The starting design is a 72-residue minibinder with three helices and a short strand, modelled against ribonuclease H from Bradyrhizobium. Its strand pairs with an exposed strand of the target, while its third helix lies against a neighbouring nonpolar surface.

Target sequence: MAALEATRQRLTSSTNVIVHCDGACQSNPGGPGGWGAVIDCPIAGRVKLFGSARRTTNNRMELQAAIIAIAVLPRLCNVRVVSDSRYVVNGASTFAESRRKKMRRGKEIPNSDLWERLDQEQNRRFVTFEWVKGHNGHPENEMADKLASRGLREAAQLDRLLA

Starting design: ETAREAMEDFARRFRRARSSSSDDASEFLRRFLEAFRRFFGIGVDLDDDDDDDDDDLIELLLQLAQSQEPQE

In silico complex, binder last:
Amino acid sequence: MAALEATRQRLTSSTNVIVHCDGACQSNPGGPGGWGAVIDCPIAGRVKLFGSARRTTNNRMELQAAIIAIAVLPRLCNVRVVSDSRYVVNGASTFAESRRKKMRRGKEIPNSDLWERLDQEQNRRFVTFEWVKGHNGHPENEMADKLASRGLREAAQLDRLLA
Amino acid sequence: ETAREAMEDFARRFRRARSSSSDDASEFLRRFLEAFRRFFGIGVDLDDDDDDDDDDLIELLLQLAQSQEPQE
């Protein structure tokens, strides 16, 4: 559609998106958790997303944050994903080819459902992953942490209501 | 896809409301975000930066809806 093409044209001229991701899980594994993402996008400004899961792991929440933050972006963006999770960063970069080979061969790996989603979304953008030390004075990482904590609190609340 | 159709209908209503009243547009944006959270489990935290272009936010969320499985 003409409006979508105009948006894509604007995004091509403003290509550098920075994403900060975080995840949290109470009673990891198997407890409630949340994820958060802070997206600094030239077209929409700062977008803050969060979500919840009732029974999850910290690694799943870290992956979910990265997946959604990439998926929300128009295709062909340049995206730098900043995470304090070596699990996410290494699995999406250093070990990505080995992981994908195992998945293509039908080998069972942990969190393969989320890794498949990450590969799908990453394949349609230009994504790099960057590791940072958590709790090191980065305001955007702190915002992502607060969003993940919000998601976790809401998941824990829902568990109490459904109990 | 009923959830995606519902989100697109909310987006159309937002755009009509914005052209006639900013108060109405703010209300429809809030409803859009509530429905989006209900359908896809993804919340949007609006803060002091909510002056950002709401049209662009809605377009991003509609794009996201195309790749997400709705919650039951």
């Amino acid at each position: 559609m003409a409006a979508l093409e105009a948006t894509r044209q604007r995004l091509t001229s403003s290509t550098n998106v920075i994403v900060h991701c975080d995840g949290a899980c109470q009673s990891n594994p198997g407890g409630p958790g949340g994820w958060g993402a802070v997206i600094d996008c030239p077209i929409a400004g700062r977008v803050k997303l969060f979500g919840s899961a009732r029974r999850t792991t910290n690694n799943r929440m870290e992956l979910q944050a990265a997946i959604i933050a990439i998926a929300v972006l128009p295709r062909l963006c340049n995206v730098r994903v900043v995470s304090d999770s070596r699990y996410v960063v290494n699995g999406a970069s250093t070990f990505a080819e080995s992981r994908r080979k195992k998945m293509r061969r039908g080998k069972e790996i942990p969190n393969s459902d989320l890794w498949e989603r990450l590969d799908q979304e990453q394949n349609r953008r230009f994504v790099t992953f960057e590791w940072v030390k958590g709790h090191n004075g980065h305001p955007e990482n702190e915002m992502a942490d607060k969003l993940a904590s919000r998601g976790l609190r809401e998941a824990a609340q829902l568990d109490r209501l459904l109990a | 896809e009923t959830a995606r159709e519902a989100m697109e209908d909310f987006a159309r209503r937002f755009r009509r409301a914005r052209s006639s009243s900013s108060d109405d547009a703010s209300e429809f944006l809030r409803r859009f975000l509530e429905a989006f959270r209900r359908f896809f489990g993804i919340g949007v935290d609006l803060d002091d930066d909510d002056d950002d272009d709401d049209d662009d936010l809605i377009e991003l969320l509609l794009q996201l809806a195309q790749s997400q499985e709705p919650q039951e």

All structures and binding effects described here are computed, and only experiments could confirm them.

The binder's Gly43 and Asp45 make backbone hydrogen bonds to the target's Phe50 and Lys48, and its Val44 rests on target Leu49. Nearby, binder Ile42 fills a hydrophobic patch, and salt bridges flank the paired strands. Each trial mutates the working design, the best found so far, and is judged against it.

Trial 1 puts glutamine in place of Ile42, asparagine in place of Asp56 and proline in place of Ser67. Ile42 nestles among the target's Trp35, Leu49 and Ile68; Asp56 touches target Ala44 and pairs with target Arg10; Ser67 only grazes the surface. The result is a large predicted loss, with no reliable binding position. A polar amide in a hydrophobic patch and a helix-breaking proline are both plausible causes.

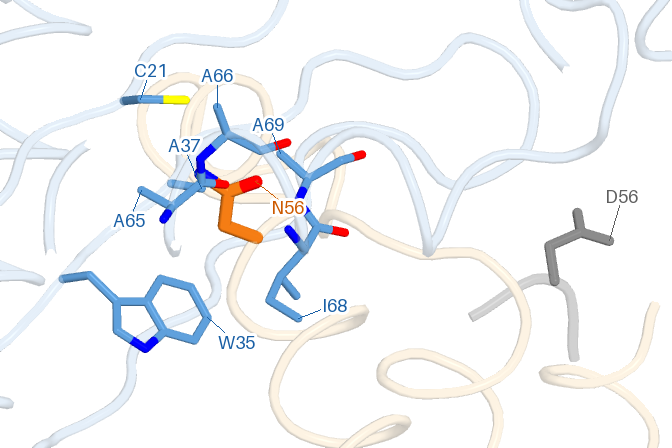
Asparagine in place of Asp56, with the variant laid onto the earlier pose and target Trp35 and Ile68 among the residues drawn; old side chains are gray, new ones orange and the target's blue. Each close-up shows one of several predicted models, with close polar atoms joined by dashes; a bond that most other predictions lack is treated as absent in the text.

Trial 2 has glutamate in place of Asp47, a loop residue paired with target Lys48, and arginine in place of Ser67 on the third helix. Predicted binding is essentially unchanged. Glu47 keeps the salt bridge, and Arg67 reaches the target's Glu121 and the backbone of its Ala71. Arg67 also approaches the like charge of target Arg125, which may cancel the benefit.

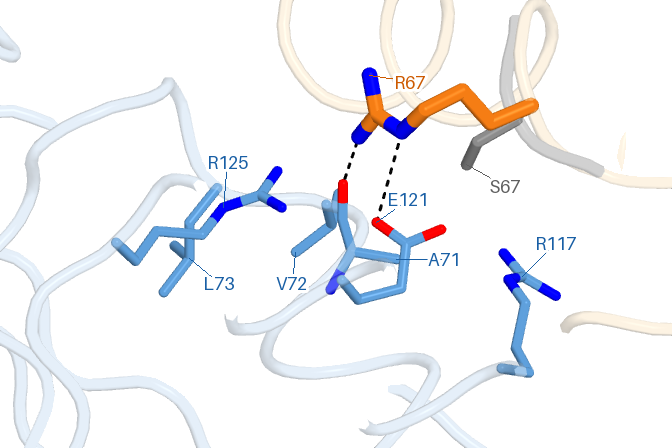
Arginine in place of Ser67, with target Ala71, Glu121 and Arg125.

Trial 3 sets phenylalanine in place of Leu61, which brushes target Val72, and isoleucine in place of Gln63, which hydrogen-bonds to the backbone of target Ala71, Val72 and Leu73. This variant is expected to be a much weaker binder, and its placement becomes uncertain. Isoleucine cannot make those side-chain hydrogen bonds, and either new residue might disturb how the helix sits.

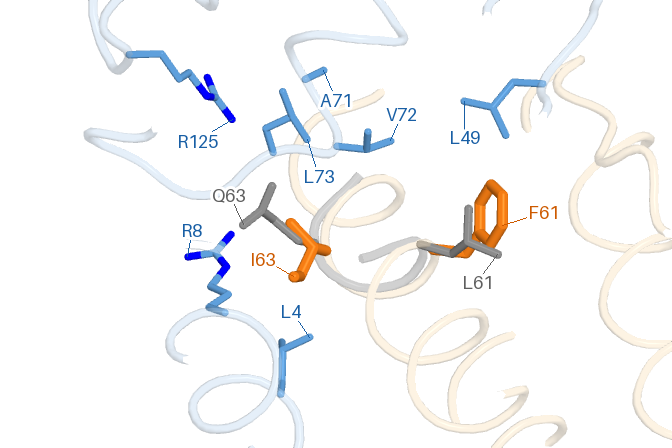
Isoleucine in place of Gln63 and phenylalanine in place of Leu61, near target Ala71, Val72 and Leu73.

In trial 4, tyrosine goes in place of Asp52, serine in place of Leu60 and phenylalanine in place of Gln68. Asp52 has no lasting contact, Leu60 leans on target Pro74, and Gln68 skims the target's Ile68, Ala71 and Arg117. The modelled interface deteriorates sharply, leaving no dependable pose. Removing a hydrophobic side chain from the helix's binding face is one likely contributor.

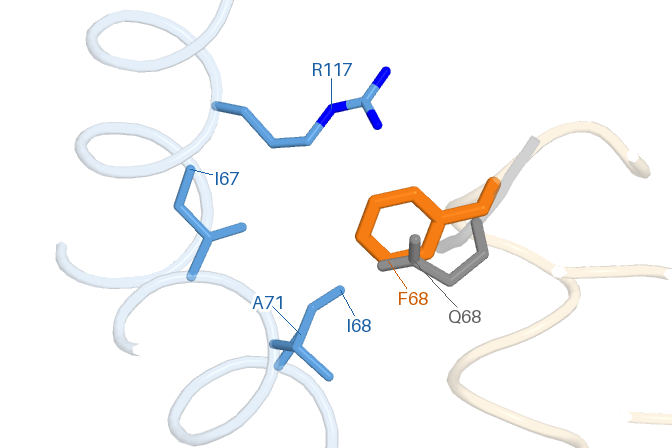
Phenylalanine in place of Gln68, beside target Ile68, Ala71 and Arg117.

Trial 5 uses methionine in place of Leu60, glycine in place of Gln63 and glutamate in place of Gln66. Of these old residues, only Gln66 stays clear of the target. The prediction hardly moves. Met60 reaches the target's Leu11, Val47 and Val72, while Gly63 gives up the hydrogen bonds to the target's backbone. Either those bonds are dispensable or the flexible, nonpolar methionine compensates.

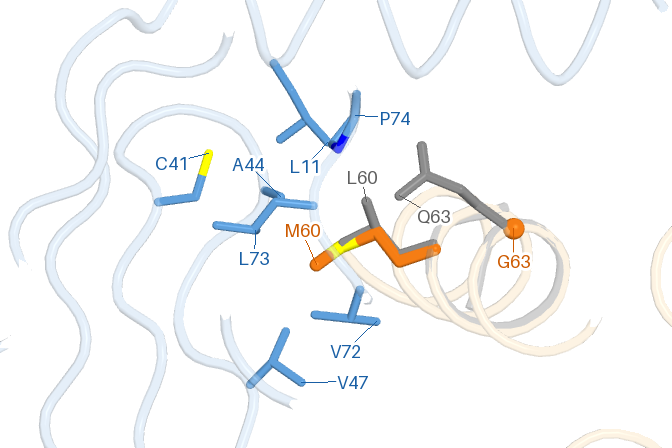
Methionine in place of Leu60 and glycine in place of Gln63, with target Leu11, Val47, Val72 and Pro74.

Trial 6 places serine in place of Arg37 and arginine in place of the lightly engaged Gln68. From the second helix, Arg37 lies across target Phe50 and forms a salt bridge with target Glu154, despite target Arg150 nearby. The variant is predicted to bind far more weakly. Ser37 loses its hold on the target, and Arg68 touches target Ile68 but brings its charge close to target Arg117. Lost attraction and added repulsion could both contribute.

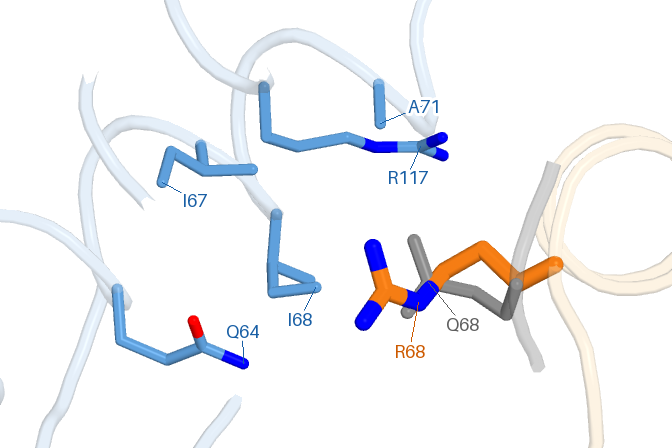
Arginine in place of Gln68, near target Ile68 and Arg117.

Trial 7 introduces arginine in place of Leu57 and asparagine in place of Leu60, helix residues that contact the target's Val47 and Pro74, respectively. A large predicted loss follows, and no trustworthy arrangement emerges. Charged and polar groups probably cannot recover, against this nonpolar surface, the cost of shedding their water.

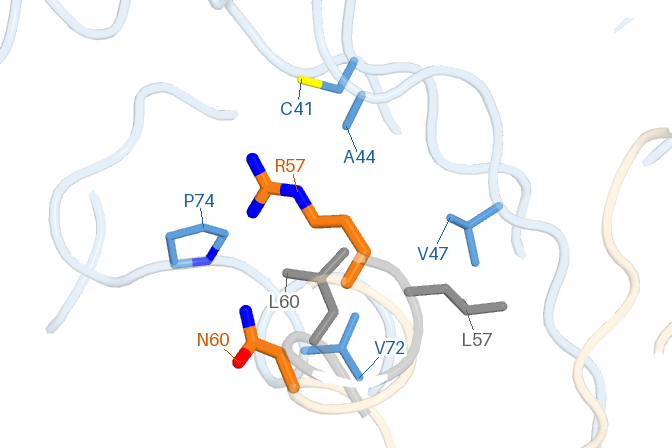
Asparagine in place of Leu60 and arginine in place of Leu57, with target Val47, Val72 and Pro74.

Trial 8 combines glutamate in place of Asp45, asparagine in place of Asp56 and methionine in place of Leu60. Asp45 lies against the target's Lys48, Phe50 and Leu147 and pairs with its Arg150; Asp56 meets target Arg10 and Ala44, and Leu60 target Pro74. The modelled interface improves, and this becomes the working design. The longer Glu45 keeps those contacts and also lies along Arg150. Asn56 trades its salt bridge for a hydrogen bond to the backbone of target Ile43, which it now touches along with Ala44. Met60 settles on target Val72. A closer fit at any of these sites could explain the gain.

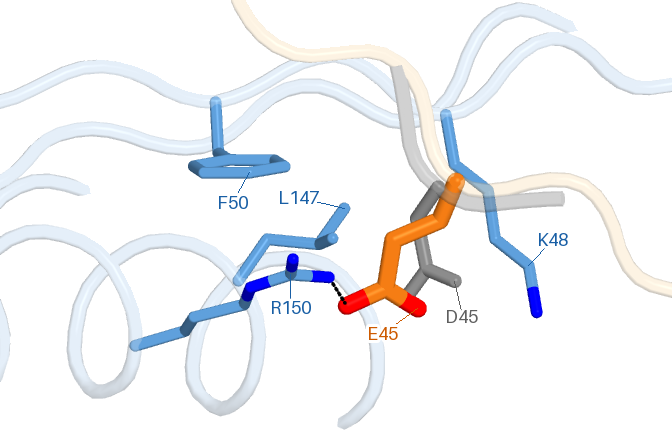
Glutamate in place of Asp45, among target Lys48, Phe50, Leu147 and Arg150.

Trial 9 brings leucine in place of Glu1, glutamate in place of Asp47 and proline in place of Glu69. Only Asp47 engages the target, through Lys48. The variant is expected to be a stronger binder, and all three mutations are kept. Glu47 retains the salt bridge and also touches target Arg46, while binder Gln68 gains a hydrogen bond to target Arg117. Pro69 makes no contact but may steady that neighbouring glutamine. Glu47 brought no net gain in trial 2, so it cannot simply be given the credit.

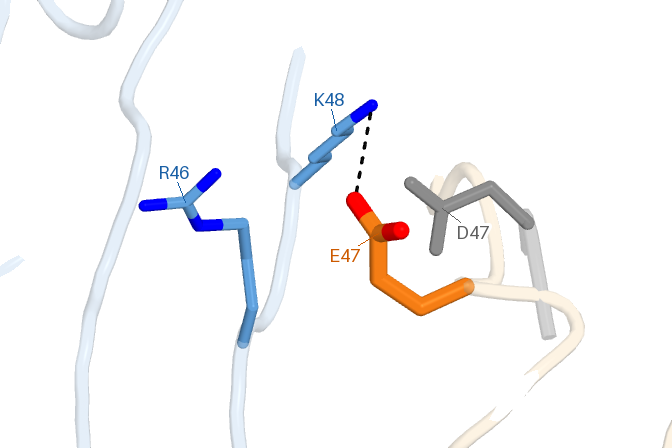
Glutamate in place of Asp47, with target Arg46 and Lys48.

Trial 10 tries leucine in place of Phe10, which sits on the first helix without touching the target, and isoleucine in place of Ser67, at the fringe of target Arg117 and Glu121. This is a predicted gain, and both mutations join the working design. Leu10 makes no contact, and Ile67 only grazes the same residues and target Ala71. The contacts do not explain the improvement, which may arise within the binder's own fold.

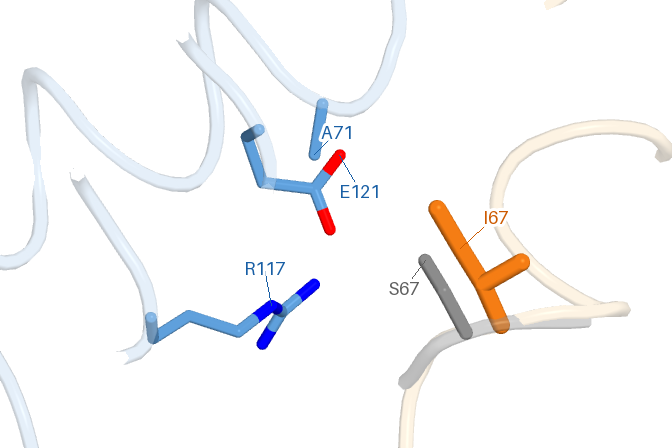
Isoleucine in place of Ser67, near target Ala71, Arg117 and Glu121.

Trial 11 alters the second helix, with glutamate in place of Asp23 and alanine in place of both Asp24 and Glu27. None of these has a steady partner on the target. Modelled binding stays level. The new residues also remain outside the interface, where losing some negative charge appears to matter little.

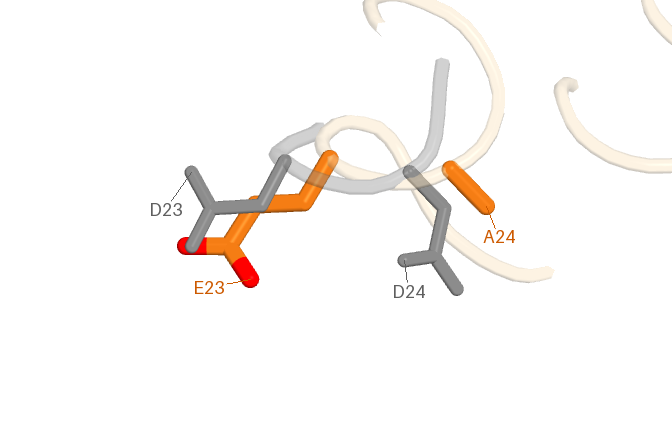
Glutamate in place of Asp23 and alanine in place of Asp24, with no target residue close enough to draw.

Trial 12 has glutamine in place of Glu45, the partner of target Arg150, with arginine in place of Asp50 and leucine in place of Glu59, both free of contacts. There is no appreciable predicted change. Gln45 preserves the strand pairing and hydrogen-bonds to Arg150. Binder Arg50 reaches the backbone of target Ala44, and Leu59 touches target Thr7. The salt bridge therefore seems replaceable, at least alongside these additions.

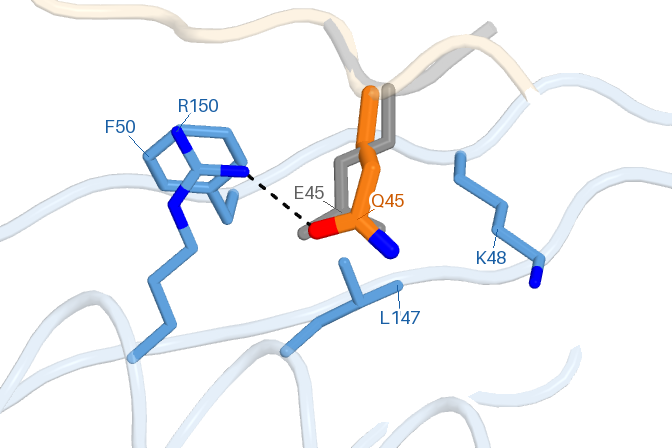
Glutamine in place of Glu45, with target Lys48, Phe50, Leu147 and Arg150.

Trial 13 puts proline in place of Ser22, which contacts nothing on the target, and threonine in place of Asp53, which in the working design touches target Ala44. The variant is expected to bind about as well. Thr53 keeps that contact, suggesting that it needs no charge.

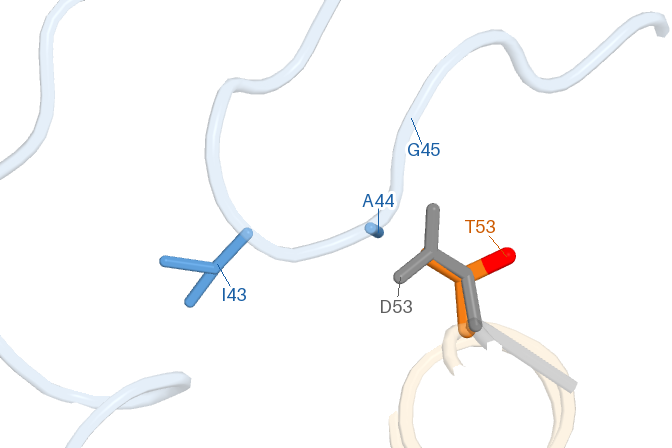
Threonine in place of Asp53, beside target Ile43, Ala44 and Gly45.

Trial 14 sets threonine in place of Glu45, aspartate in place of Glu47 and glutamine in place of Asp50. The glutamates pair with the target's Arg150 and Lys48, respectively, while Asp50 is unengaged. Predicted binding holds steady. Thr45 loses Arg150 but still touches target Phe50 and bonds to the Lys48 backbone, and Asp47 keeps its salt bridge. Threonine suits strands, and the backbone pairing may matter more here than the charge.

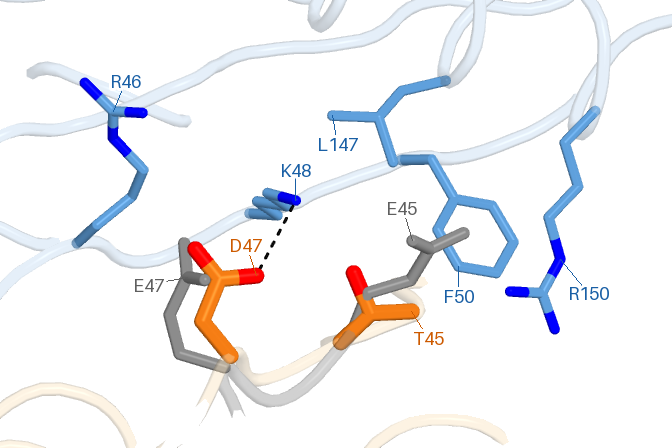
Threonine in place of Glu45 and aspartate in place of Glu47, with target Arg46, Lys48, Phe50 and Arg150.

Trial 15 pairs arginine in place of Glu8, outside the interface, with threonine in place of Asp53, next to target Ala44. The modelled interface is neither better nor worse. Arg8 finds no partner and Thr53 again touches Ala44, so both positions appear tolerant.

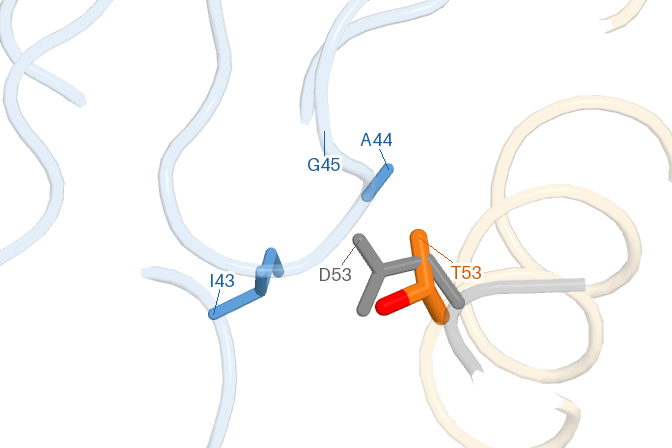
Threonine in place of Asp53, near target Ile43 and Ala44.

Trial 16 uses leucine in place of Ile42, within the patch of target Trp35, Leu49 and Ile68, and aspartate in place of Asn56, which bonds to the backbone of target Ile43. The variant is predicted to bind more weakly. Leu42 loses touch with Leu49, and Asp56 keeps only target Ala44. Leucine branches differently from isoleucine, and aspartate lacks the amide hydrogen-bond donor, so either change could loosen the fit.

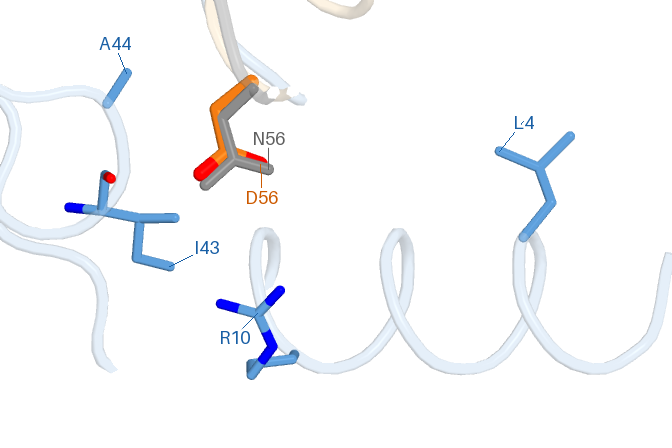
Aspartate in place of Asn56, with target Arg10, Ile43 and Ala44.

Trial 17 introduces proline in place of Arg37, aspartate in place of Glu45 and threonine in place of Asp53. The old residues meet the target at Phe50 and Glu154, around Arg150, and at Ala44, respectively. The outcome is a predicted loss. Pro37 makes no contact, Asp45 retains only target Lys48, and Thr53 touches target Ile43 and Ala44. Since Thr53 and other residues at position 45 were tolerated, the main suspect is proline, which removes the arginine's contacts and may distort the helix.

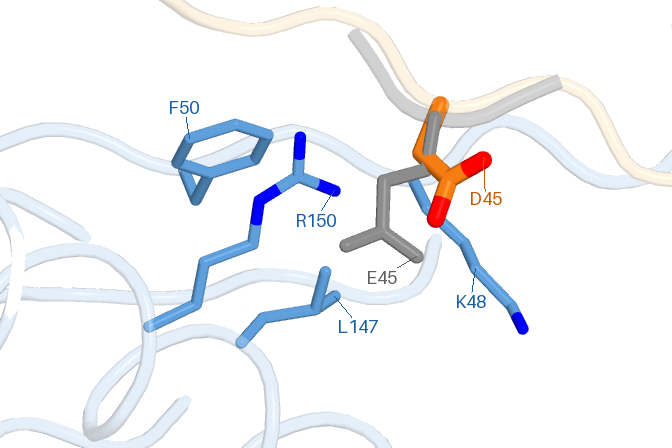
Aspartate in place of Glu45, with target Lys48, Phe50, Leu147 and Arg150.

Trial 18 places lysine in place of Arg37, serine in place of Asp53 and serine in place of Gln63. The old residues engage, in order, the target's Phe50 and Glu154, its Ala44, and its Ala71 backbone. Expected binding is much the same. Lys37 reproduces the arginine's contacts, Ser53 still touches Ala44, and Ser63 lets go. Set beside serine and proline, lysine suggests that position 37 needs length and positive charge.

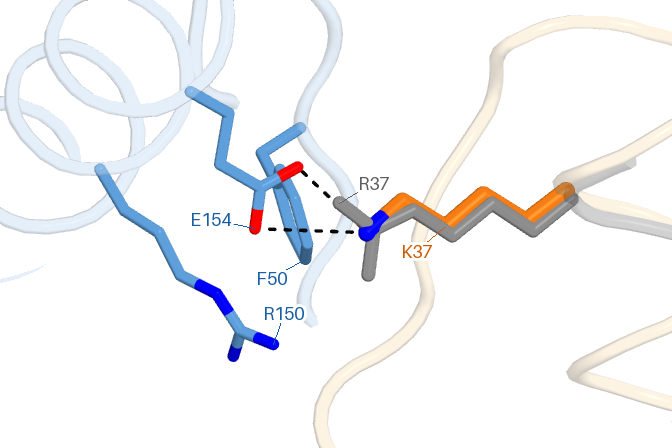
Lysine in place of Arg37, with target Phe50, Arg150 and Glu154.

Trial 19 has tryptophan in place of Ile42, alanine in place of Met60 and methionine in place of Leu61. Ile42 occupies the hydrophobic patch, Met60 rests on target Val72, and Leu61 brushes that valine. The modelled interface deteriorates greatly, and the binder shifts position. Trp42 touches the patch and reaches Val72, but Ala60 and Met61 make little or no contact. The bulky ring may displace the binder just as the shortened side chain at position 60 weakens the helix's grip.

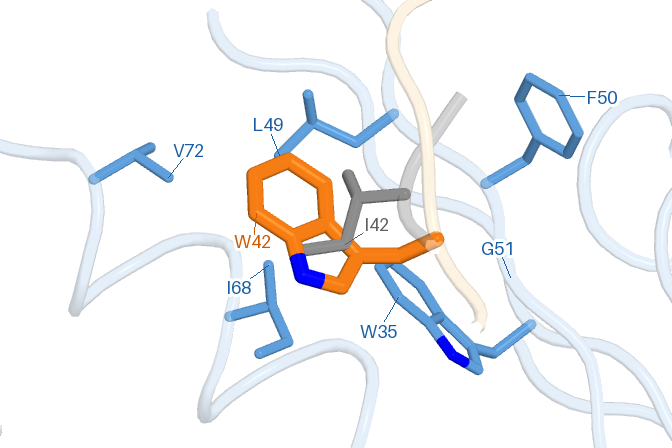
Tryptophan in place of Ile42, among target Trp35, Leu49, Ile68 and Val72.

The best design overall is the one from trial 10, which accumulates Leu1, Leu10, Glu45, Glu47, Asn56, Met60, Ile67 and Pro69. It has a confidently modelled interface and is predicted to bind far more tightly than the starting design.

Final design: LTAREAMEDLARRFRRARSSSSDDASEFLRRFLEAFRRFFGIGVELEDDDDDDDDNLIEMLLQLAQIQPPQE

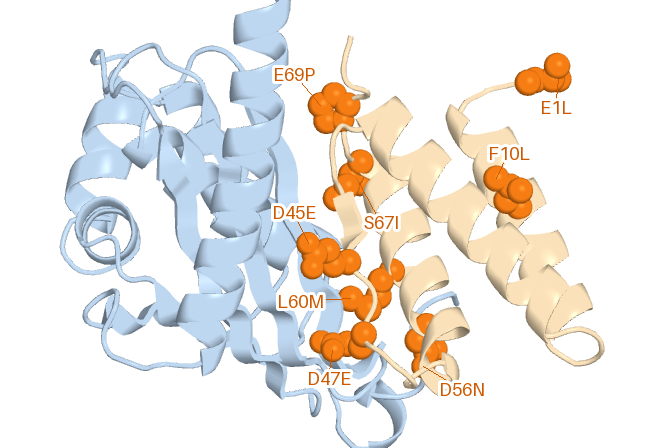
The final complex, with the target pale blue, the binder pale orange and the side chains that differ from the start as orange spheres.

The predictions favor a binder whose strand, at positions 43 to 45, pairs with the target's Lys48 to Phe50, with hydrophobic contacts alongside. Isoleucine is preferred at binder position 42, against target Trp35, Leu49 and Ile68. Leu57, Met60 and Leu64 cover the target's Val47, Ala71 and Val72. Around these, the models favor arginine or lysine at 37 for target Phe50 and Glu154, an acid at 47 for target Lys48, asparagine at 56 for the target's Ile43 backbone, and glutamine at 68 for target Arg117. Glutamate suits position 45, although glutamine and threonine are tolerated, and positions 53 and 63 accept small residues.

The changes to avoid are those seen in predicted losses: replacing Ile42, putting small or polar residues at 60, charging position 57, removing the long cation at 37, and placing arginine or phenylalanine at 68. Each came with other mutations, so its individual cost remains an inference.